Student: The target is a DUF6950 domain-containing protein from Micavibrio aeruginosavorus: MIHKLKNWPGAFASALSHAQSKPFIWGENDCCLFACNCILAITGVDLARTFRGYNTANEATAHIAGYGGLYELVSAICREHGMPEIPPRQARRGDPVLFEGGFGLTLGICVGDKIVAPGRNSLSSYGILKGLHAWRIE

The starting nanobody is: QVQLAESGGGLVQPGGSLRLSCSASGGLRGIEVVGWYRQAPGKQRELVASIINIGMTTTNYADSVKGRFTISRDNVEKRVYLEMNNLKPEDTAVYYCNAKRSGTDYWGQGTQVTVSS

Backbone model:
């Protein structure tokens, strides 16, 4: 169902470059929306289409709570779009990875041997061994 | 399953300070929101302060305590704190620790704070 576009490596690189120095902003550049923006660039599919439009941490956490947690939210969205859960160490460039970071449970994107996600003022990176769950984009 | 235990309440004079502590059984891993609520006799329970830890750390305070209270969490000690300064009689209440994990709320038993001459 969902698949990588022909020019996905360049589109992904552009999305990362655009996000590189963006501050964390709930409803604009938070971990979920950053991940979804990368996936949009890679696939042309906006996984966040049904929940964009919030502006606060409270609104974001209400969406997450409605699914029973961040893992449950990501798992449900990924299942809906044919993205099977895989071991994090098998994640490839562009695959979403859920990990526990310094800011709590966080959704990021694999860039090879690392996971990237928004920090306060720029993208932060983490080793792939921090991954708890990952999903495959074919 | 999360079990919360508050400590640090007591009797203090106006202008005084207290530090409340909340321990979480099994630690703070996977807890998305922690907070302090209070309930005075005859009043509804109200939010005092909260920390959201999911993808980023965000703190919130009730207007009545801004500048006087500070919430913090210590992942190593597995505790959440509420530093209360310049206490007023209006702050008298039972203070409850709250945690949210996977959409579920957990509550402590509460600790009494009394601000009186």
């Amino acid at each position: 169902m969902i698949h990588k576009l022909k020019n996905w490596p360049g589109a992904f690189a552009s999305a990362l470059s655009h996000a590189q120095s963006k501050p964390f902003i709930w409803g604009e550049n938070d971990c979920c929306l950053f991940a979804c923006n990368c996936i949009l660039a890679i696939t042309g599919v906006d996984l966040a289409r049904t929940f964009r439009g919030y502006n606060t941490a409270n609104e974001a956490t209400a969406h997450i709570a409605g699914y029973g947690g961040l893992y449950e939210l990501v798992s449900a969205i990924c299942r809906e779009h044919g993205m099977p859960e895989i071991p994090p160490r098998q994640a490839r460039r562009g695959d979403p990875v859920l990990f526990e970071g310094g800011f709590g449970l966080t959704l990021g994107i694999c860039v090879g041997d690392k996971i990237v996600a928004p920090g306060r003022n720029s993208l932060s990176s983490y080793g792939i061994l921090k991954g708890l769950h990952a999903w495959r984009i074919e | 399953q999360v079990q919360l235990a508050e400590s640090g309440g007591g009797l203090v004079q106006p202008g005084g300070s207290l530090r409340l502590s909340c321990s979480a059984s099994g630690g703070l891993r996977g807890i998305e929101v922690v907070g302090w609520y209070r309930q005075a006799p005859g009043k509804q329970r109200e939010l005092v302060a909260s920390i959201i830890n999911i993808g980023m750390t965000t703190t919130n305070y009730a207007d009545s305590v801004k500048g006087r209270f500070t919430i913090s969490r210590d992942n190593v000690e597995k505790r959440v704190y509420l530093e209360m300064n310049n206490l007023k009689p209006e702050d008298t209440a039972v203070y409850y620790c709250n945690a949210k994990r996977s959409g579920t709320d957990y509550w402590g038993q509460g600790t009494q704070v009394t601000v009186s001459s």

Tutor: Every structure and binding outcome here comes from prediction, not measurement.

Student: Numbering each chain sequentially, what does G30S+N53F+I54W+G55K do to the nanobody?

Tutor: It brings a large predicted loss. Originally, binder Ile54 in CDR2 rests against target Ile64 and Leu70, while binder Gly55 makes backbone hydrogen bonds with target Phe103 and Leu105. The mutant has no reliable placement. Bulkier side chains may crowd this close approach, but no single substitution can be blamed.

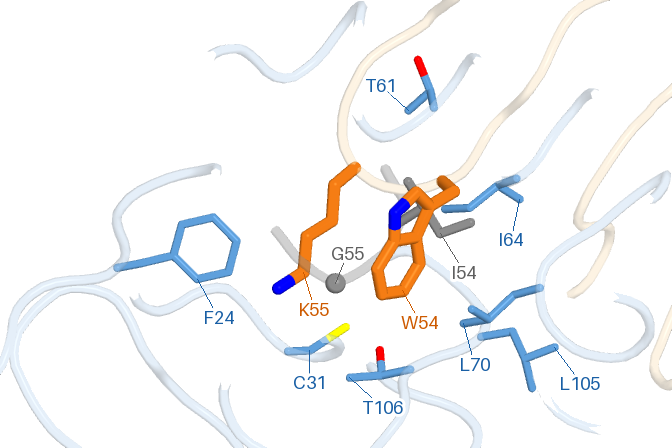
I54W and G55K near target Ile64, Leu70 and Leu105, with old side chains in gray, new ones in orange and target residues in blue. Dashes in these pictures mark polar contacts in a single prediction; the description keeps to bonds found in a majority of the models.

Student: How about N53M+I54L+M56W+S102K?

Tutor: That ranks far lower than the start. Binder Met56 originally nestles among target Phe24, Phe103, Gly119 and Arg120, and now the model cannot settle on a complex. A rigid tryptophan may not fit where flexible methionine does, though the other substitutions could also be responsible.

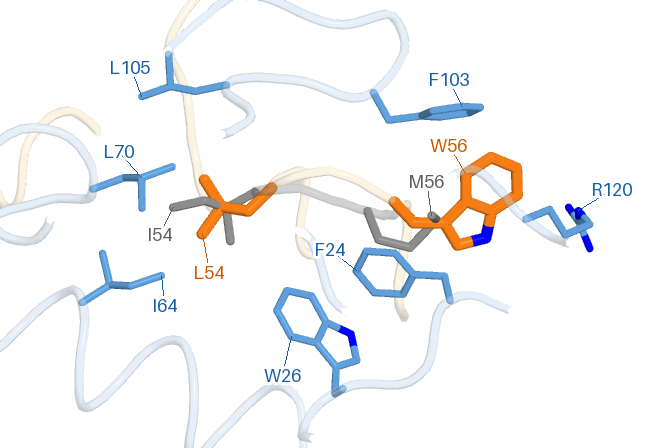
M56W and I54L with target Phe24, Trp26, Ile64, Leu70 and Phe103.

Student: What does N53L do alone?

Tutor: By the model, this mutant is much less likely to bind. Binder Asn53 only grazes target Phe103, Gly104 and Leu105, yet exchanging its polar amide for a hydrophobic side chain leaves no dependable binding arrangement. Such light contacts don't explain so large an effect.

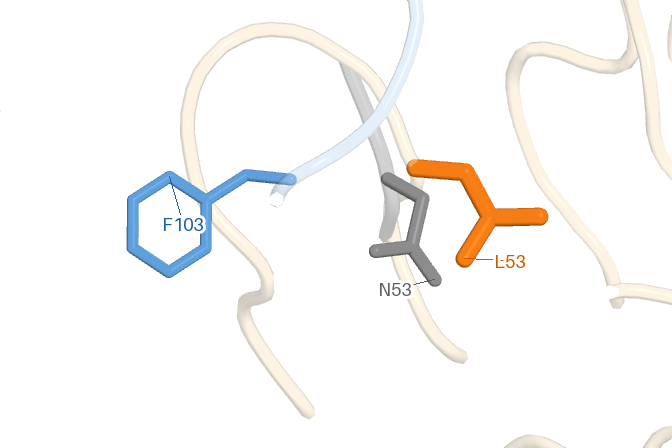
N53L beside target Phe103.

Student: And N53F+G55M+T57R+T104R?

Tutor: The modelled interaction gets far weaker, with no trustworthy pose. In the starting binder, Thr57 brushes target Phe103 and Arg120, and Thr104 has no lasting contact. An arginine at 57 might be repelled by target Arg120, and giving binder Gly55 a side chain might disturb its backbone bonds.

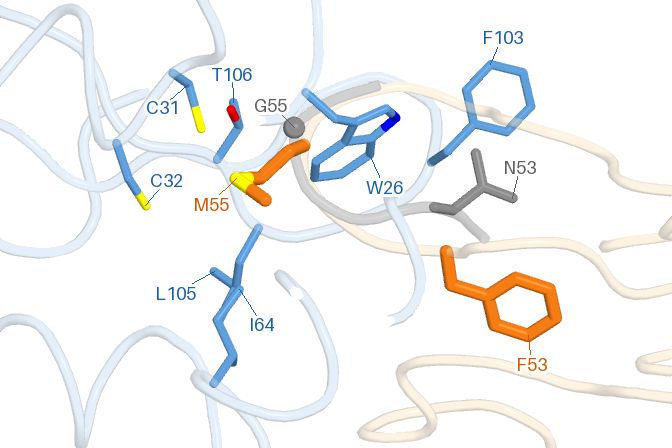
G55M and N53F with target Trp26, Cys31, Phe103 and Leu105.

Student: What happens with G30K+I54V?

Tutor: It ranks far below the start. Binder Gly30 in CDR1 lies at the edge of target Glu100, so a positive lysine might seem suitable, but no convincing complex emerges. Lysine may be too large there, or the shorter valine may fail to reach target Ile64 and Leu70.

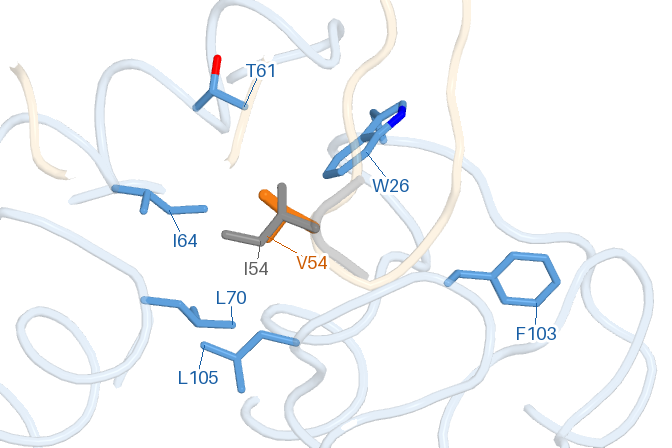
I54V with target Thr61, Ile64 and Leu70.

Student: How does G30Y+G55N+M56E+T58A fare?

Tutor: The predicted loss is large, and the binder's position becomes uncertain. At the start, binder Thr58 hydrogen-bonds to target Trp26 and leans on target Ala57, and alanine lacks its hydroxyl. Glutamate at 56 also brings charge to methionine's partly aromatic surroundings. Either could hurt, as could replacing the glycines.

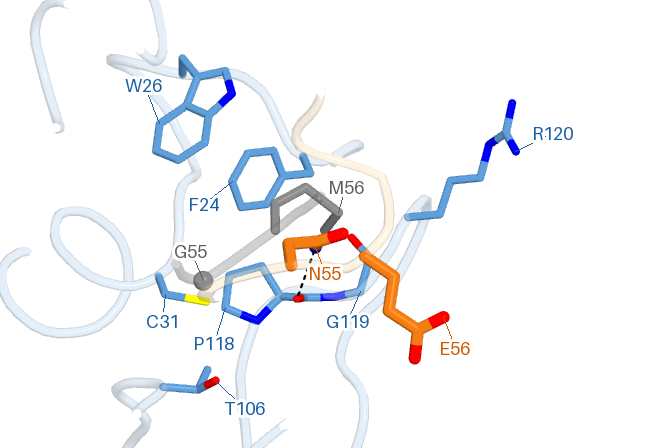
G55N and M56E with target Phe24, Trp26, Gly119 and Arg120.

Student: What about I52Q?

Tutor: It ranks much lower. Binder Ile52 sits against Ala57 and Thr61 on a target helix, and with glutamine the model finds no credible docking. Since this is a lone substitution, a fair inference is that the methyl groups of that patch favor a hydrophobic partner over an amide.

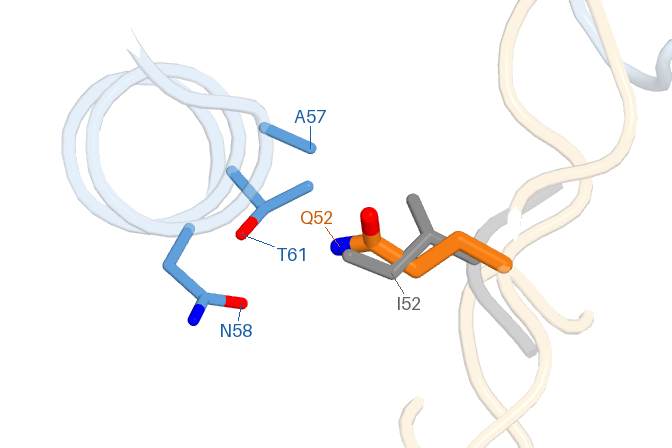
I52Q, laid onto the earlier design's pose, with target Ala57, Asn58 and Thr61.

Student: Where does I54L+T57L land?

Tutor: Far lower in the ranking, without a reliable complex. Leucine is about as hydrophobic as isoleucine but branches differently, so shape may matter against target Ile64 and Leu70. The cause could equally be the larger side chain at binder position 57, near target Phe103 and Arg120.

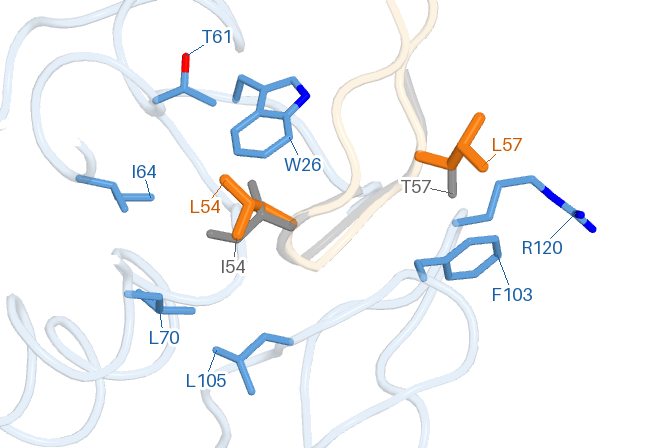
I54L and T57L with target Ile64, Leu70, Phe103 and Arg120.

Student: And M56V+S102L?

Tutor: The model makes it much less likely to bind, so the start remains the current lead. There is no clear pose to inspect, but short, branched valine probably cannot span the space between target Phe24, Phe103 and Arg120 as methionine does. Binder Ser102 in CDR3 only skims target Gly68 and Gly69, though its replacement may contribute.

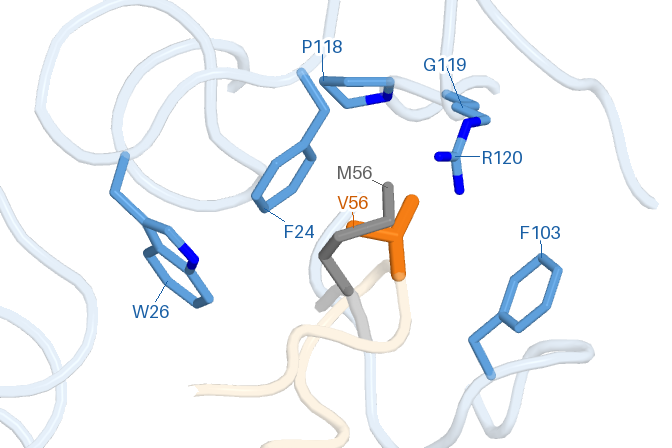
M56V with target Phe24, Phe103, Gly119 and Arg120.

Student: What comes of R29I+V33I+N53L+T104R?

Tutor: A predicted gain, and this mutant becomes the current lead. Binder Arg29 and Val33 have no stable contacts, whereas Ile29 lies against target Glu100 and Ile33 lightly meets target Thr61. Binder Leu53 now forms a backbone hydrogen bond with Leu105 on a target strand, while binder Arg104 finds no steady partner.

Other binder residues adjust too. The Gly30 backbone bonds to target Glu100, and Glu32 contacts target Gly69 and bonds to the backbone of target Leu70. Binder Gly55 gives up its bond to target Phe103.

Student: How does that square with N53L alone?

Tutor: Its effect evidently depends on context. The CDR1 substitutions may seat the loops so that leucine fits, but this mutant doesn't isolate any one contribution.

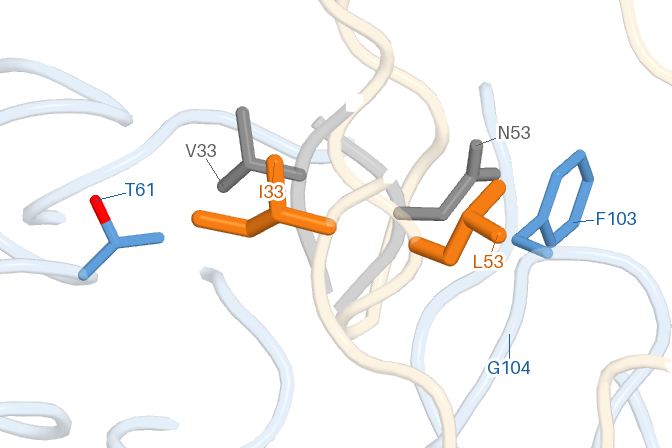
N53L and V33I with target Thr61, Phe103 and Gly104.

Student: What does L28F do?

Tutor: The modelled interaction gets stronger, and the substitution is kept. Like leucine, binder Phe28 in CDR1 makes only glancing contact with target Glu100. A hydrogen bond appears elsewhere, between binder framework Asn60 and target Asn58. The local contacts don't explain the gain, so the ring may act indirectly through loop shape.

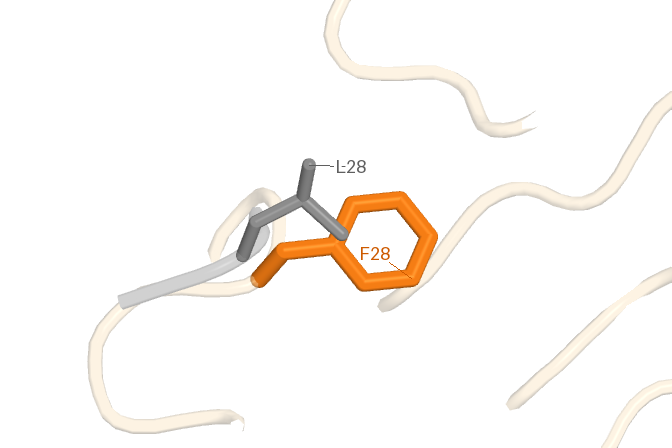
L28F, with no target residue close enough to be drawn.

Student: How does I54V+G55L compare?

Tutor: It ranks far below the current lead and cannot be placed with confidence. In the lead, binder Ile54 presses on target Ile64, and binder Gly55 bonds to the backbone of target Leu105. Valine may loosen the packing, or leucine may obstruct a close approach that glycine allows.

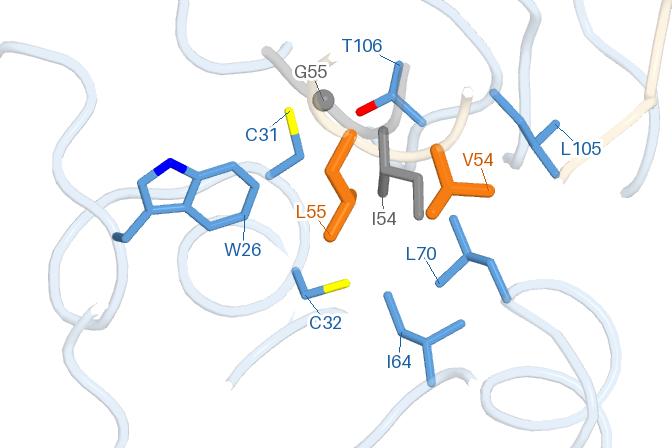
G55L and I54V with target Trp26, Cys31, Ile64 and Leu105.

Student: And F28L+I29R+I33V+L53N?

Tutor: That is a predicted loss, so the current lead stands. The mutant restores the starting sequence except for binder Arg104. Binder Arg29 does contact target Glu100 here, and binder Gly55 regains its bond to target Phe103. However, binder position 53 loses its bond to target Leu105, and binder Gly30 and Glu32 lose their links to target Glu100, Gly69 and Leu70. T104R alone therefore seems insufficient to produce those contacts.

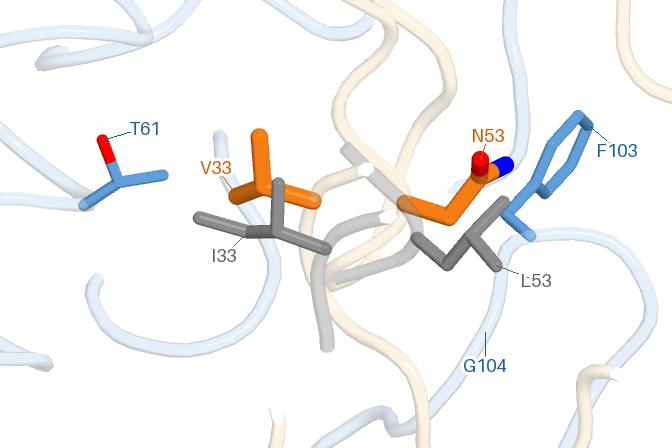
L53N and I33V with target Thr61, Phe103 and Gly104.

Student: How does I54F+S102R do?

Tutor: The modelled interaction gets much weaker, no pose is dependable, and neither substitution is kept. An aromatic ring may be too broad for the place binder Ile54 holds against target Ile64. Binder Ser102 only brushes target Gly68 and Glu72, and although arginine could attract that glutamate, its bulk may also contribute to the loss.

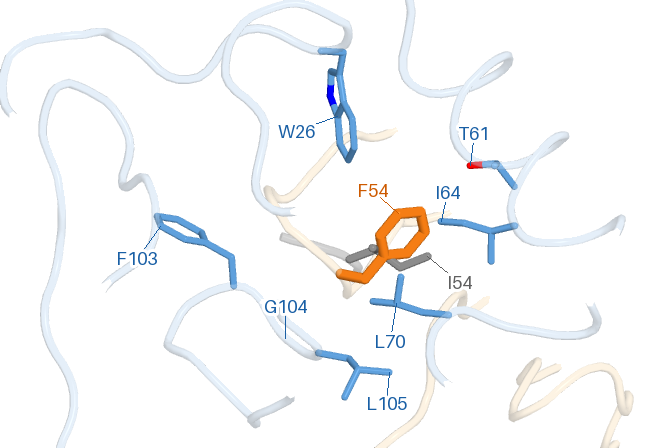
I54F with target Ile64, Leu70, Phe103 and Leu105.

Student: What about G30A+T58H?

Tutor: This mutant is more likely to bind, by the model, and takes over as the current lead. Binder Ala30 retains the backbone bond to target Glu100. Binder His58 stays against target Ala57 but lacks threonine's hydrogen bond to target Trp26, which now packs with binder Met56. Better enclosure of the methionine may outweigh the lost bond, though the two substitutions can't be separated.

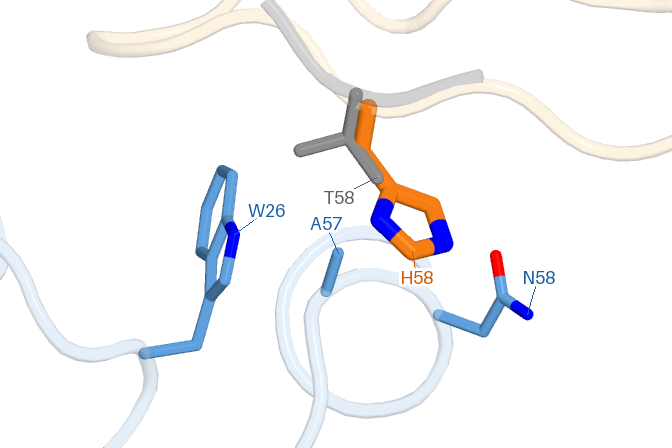
T58H with target Trp26, Ala57 and Asn58.

Student: What does S102K+G103L do?

Tutor: It ranks lower and is not kept. Binder Lys102 packs against target Glu72, which serine only grazes. Binder Leu103 touches target Gly68 but loses the backbone hydrogen bond that glycine makes to it. That bond, or glycine's flexibility, may be worth more than the added packing.

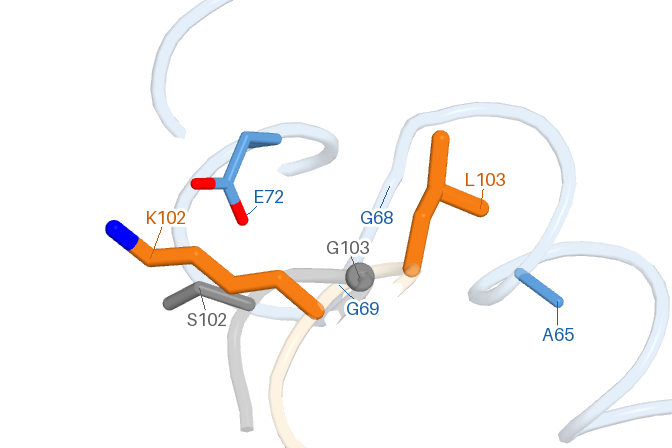
S102K and G103L with target Ala65, Gly68, Gly69 and Glu72.

Student: Which design is best overall?

Tutor: The one carrying L28F+R29I+G30A+V33I+N53L+T58H+T104R, which has a confidently predicted interface and ranks far higher than the start: QVQLAESGGGLVQPGGSLRLSCSASGGFIAIEIVGWYRQAPGKQRELVASIILIGMTHTNYADSVKGRFTISRDNVEKRVYLEMNNLKPEDTAVYYCNAKRSGRDYWGQGTQVTVSS

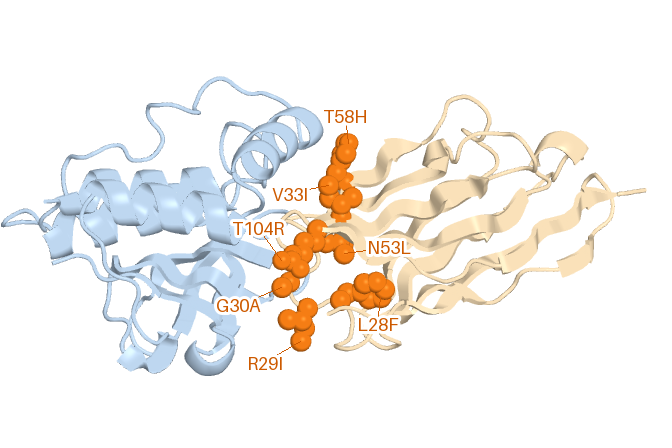
The whole final complex, with the target pale blue, the binder pale orange and side chains that differ from the start as orange spheres.

Student: What does this target want from a binder?

Tutor: The predictions favor a closely fitted, hydrophobic CDR2. Binder Ile52 meets target Ala57 and Thr61, binder Ile54 meets target Ile64, and flexible binder Met56 lies among target Phe24, Trp26, Phe103, Gly119 and Arg120. The backbones of binder Leu53 and Gly55 pair with target Leu105, while binder His58 rests on target Ala57.

Around that core, they favor binder Ile29 and a small residue at 30 beside target Glu100, and binder Gly103 bonding to target Gly68. Binder Glu32 bonds to the backbone of target Leu70, despite the like charge of target Glu72 nearby. From the binder framework, Arg73 forms a salt bridge with target Glu100, and Asn60 and Asn75 hydrogen-bond to target Asn58 and Gly102 respectively.

They disfavor polar glutamine at binder position 52, and Leu53 without its accompanying substitutions. Every mutant replacing binder Ile54, Gly55 or Met56 ranks far lower. Those replacements always come with other substitutions, but the predictions favor leaving that stretch intact.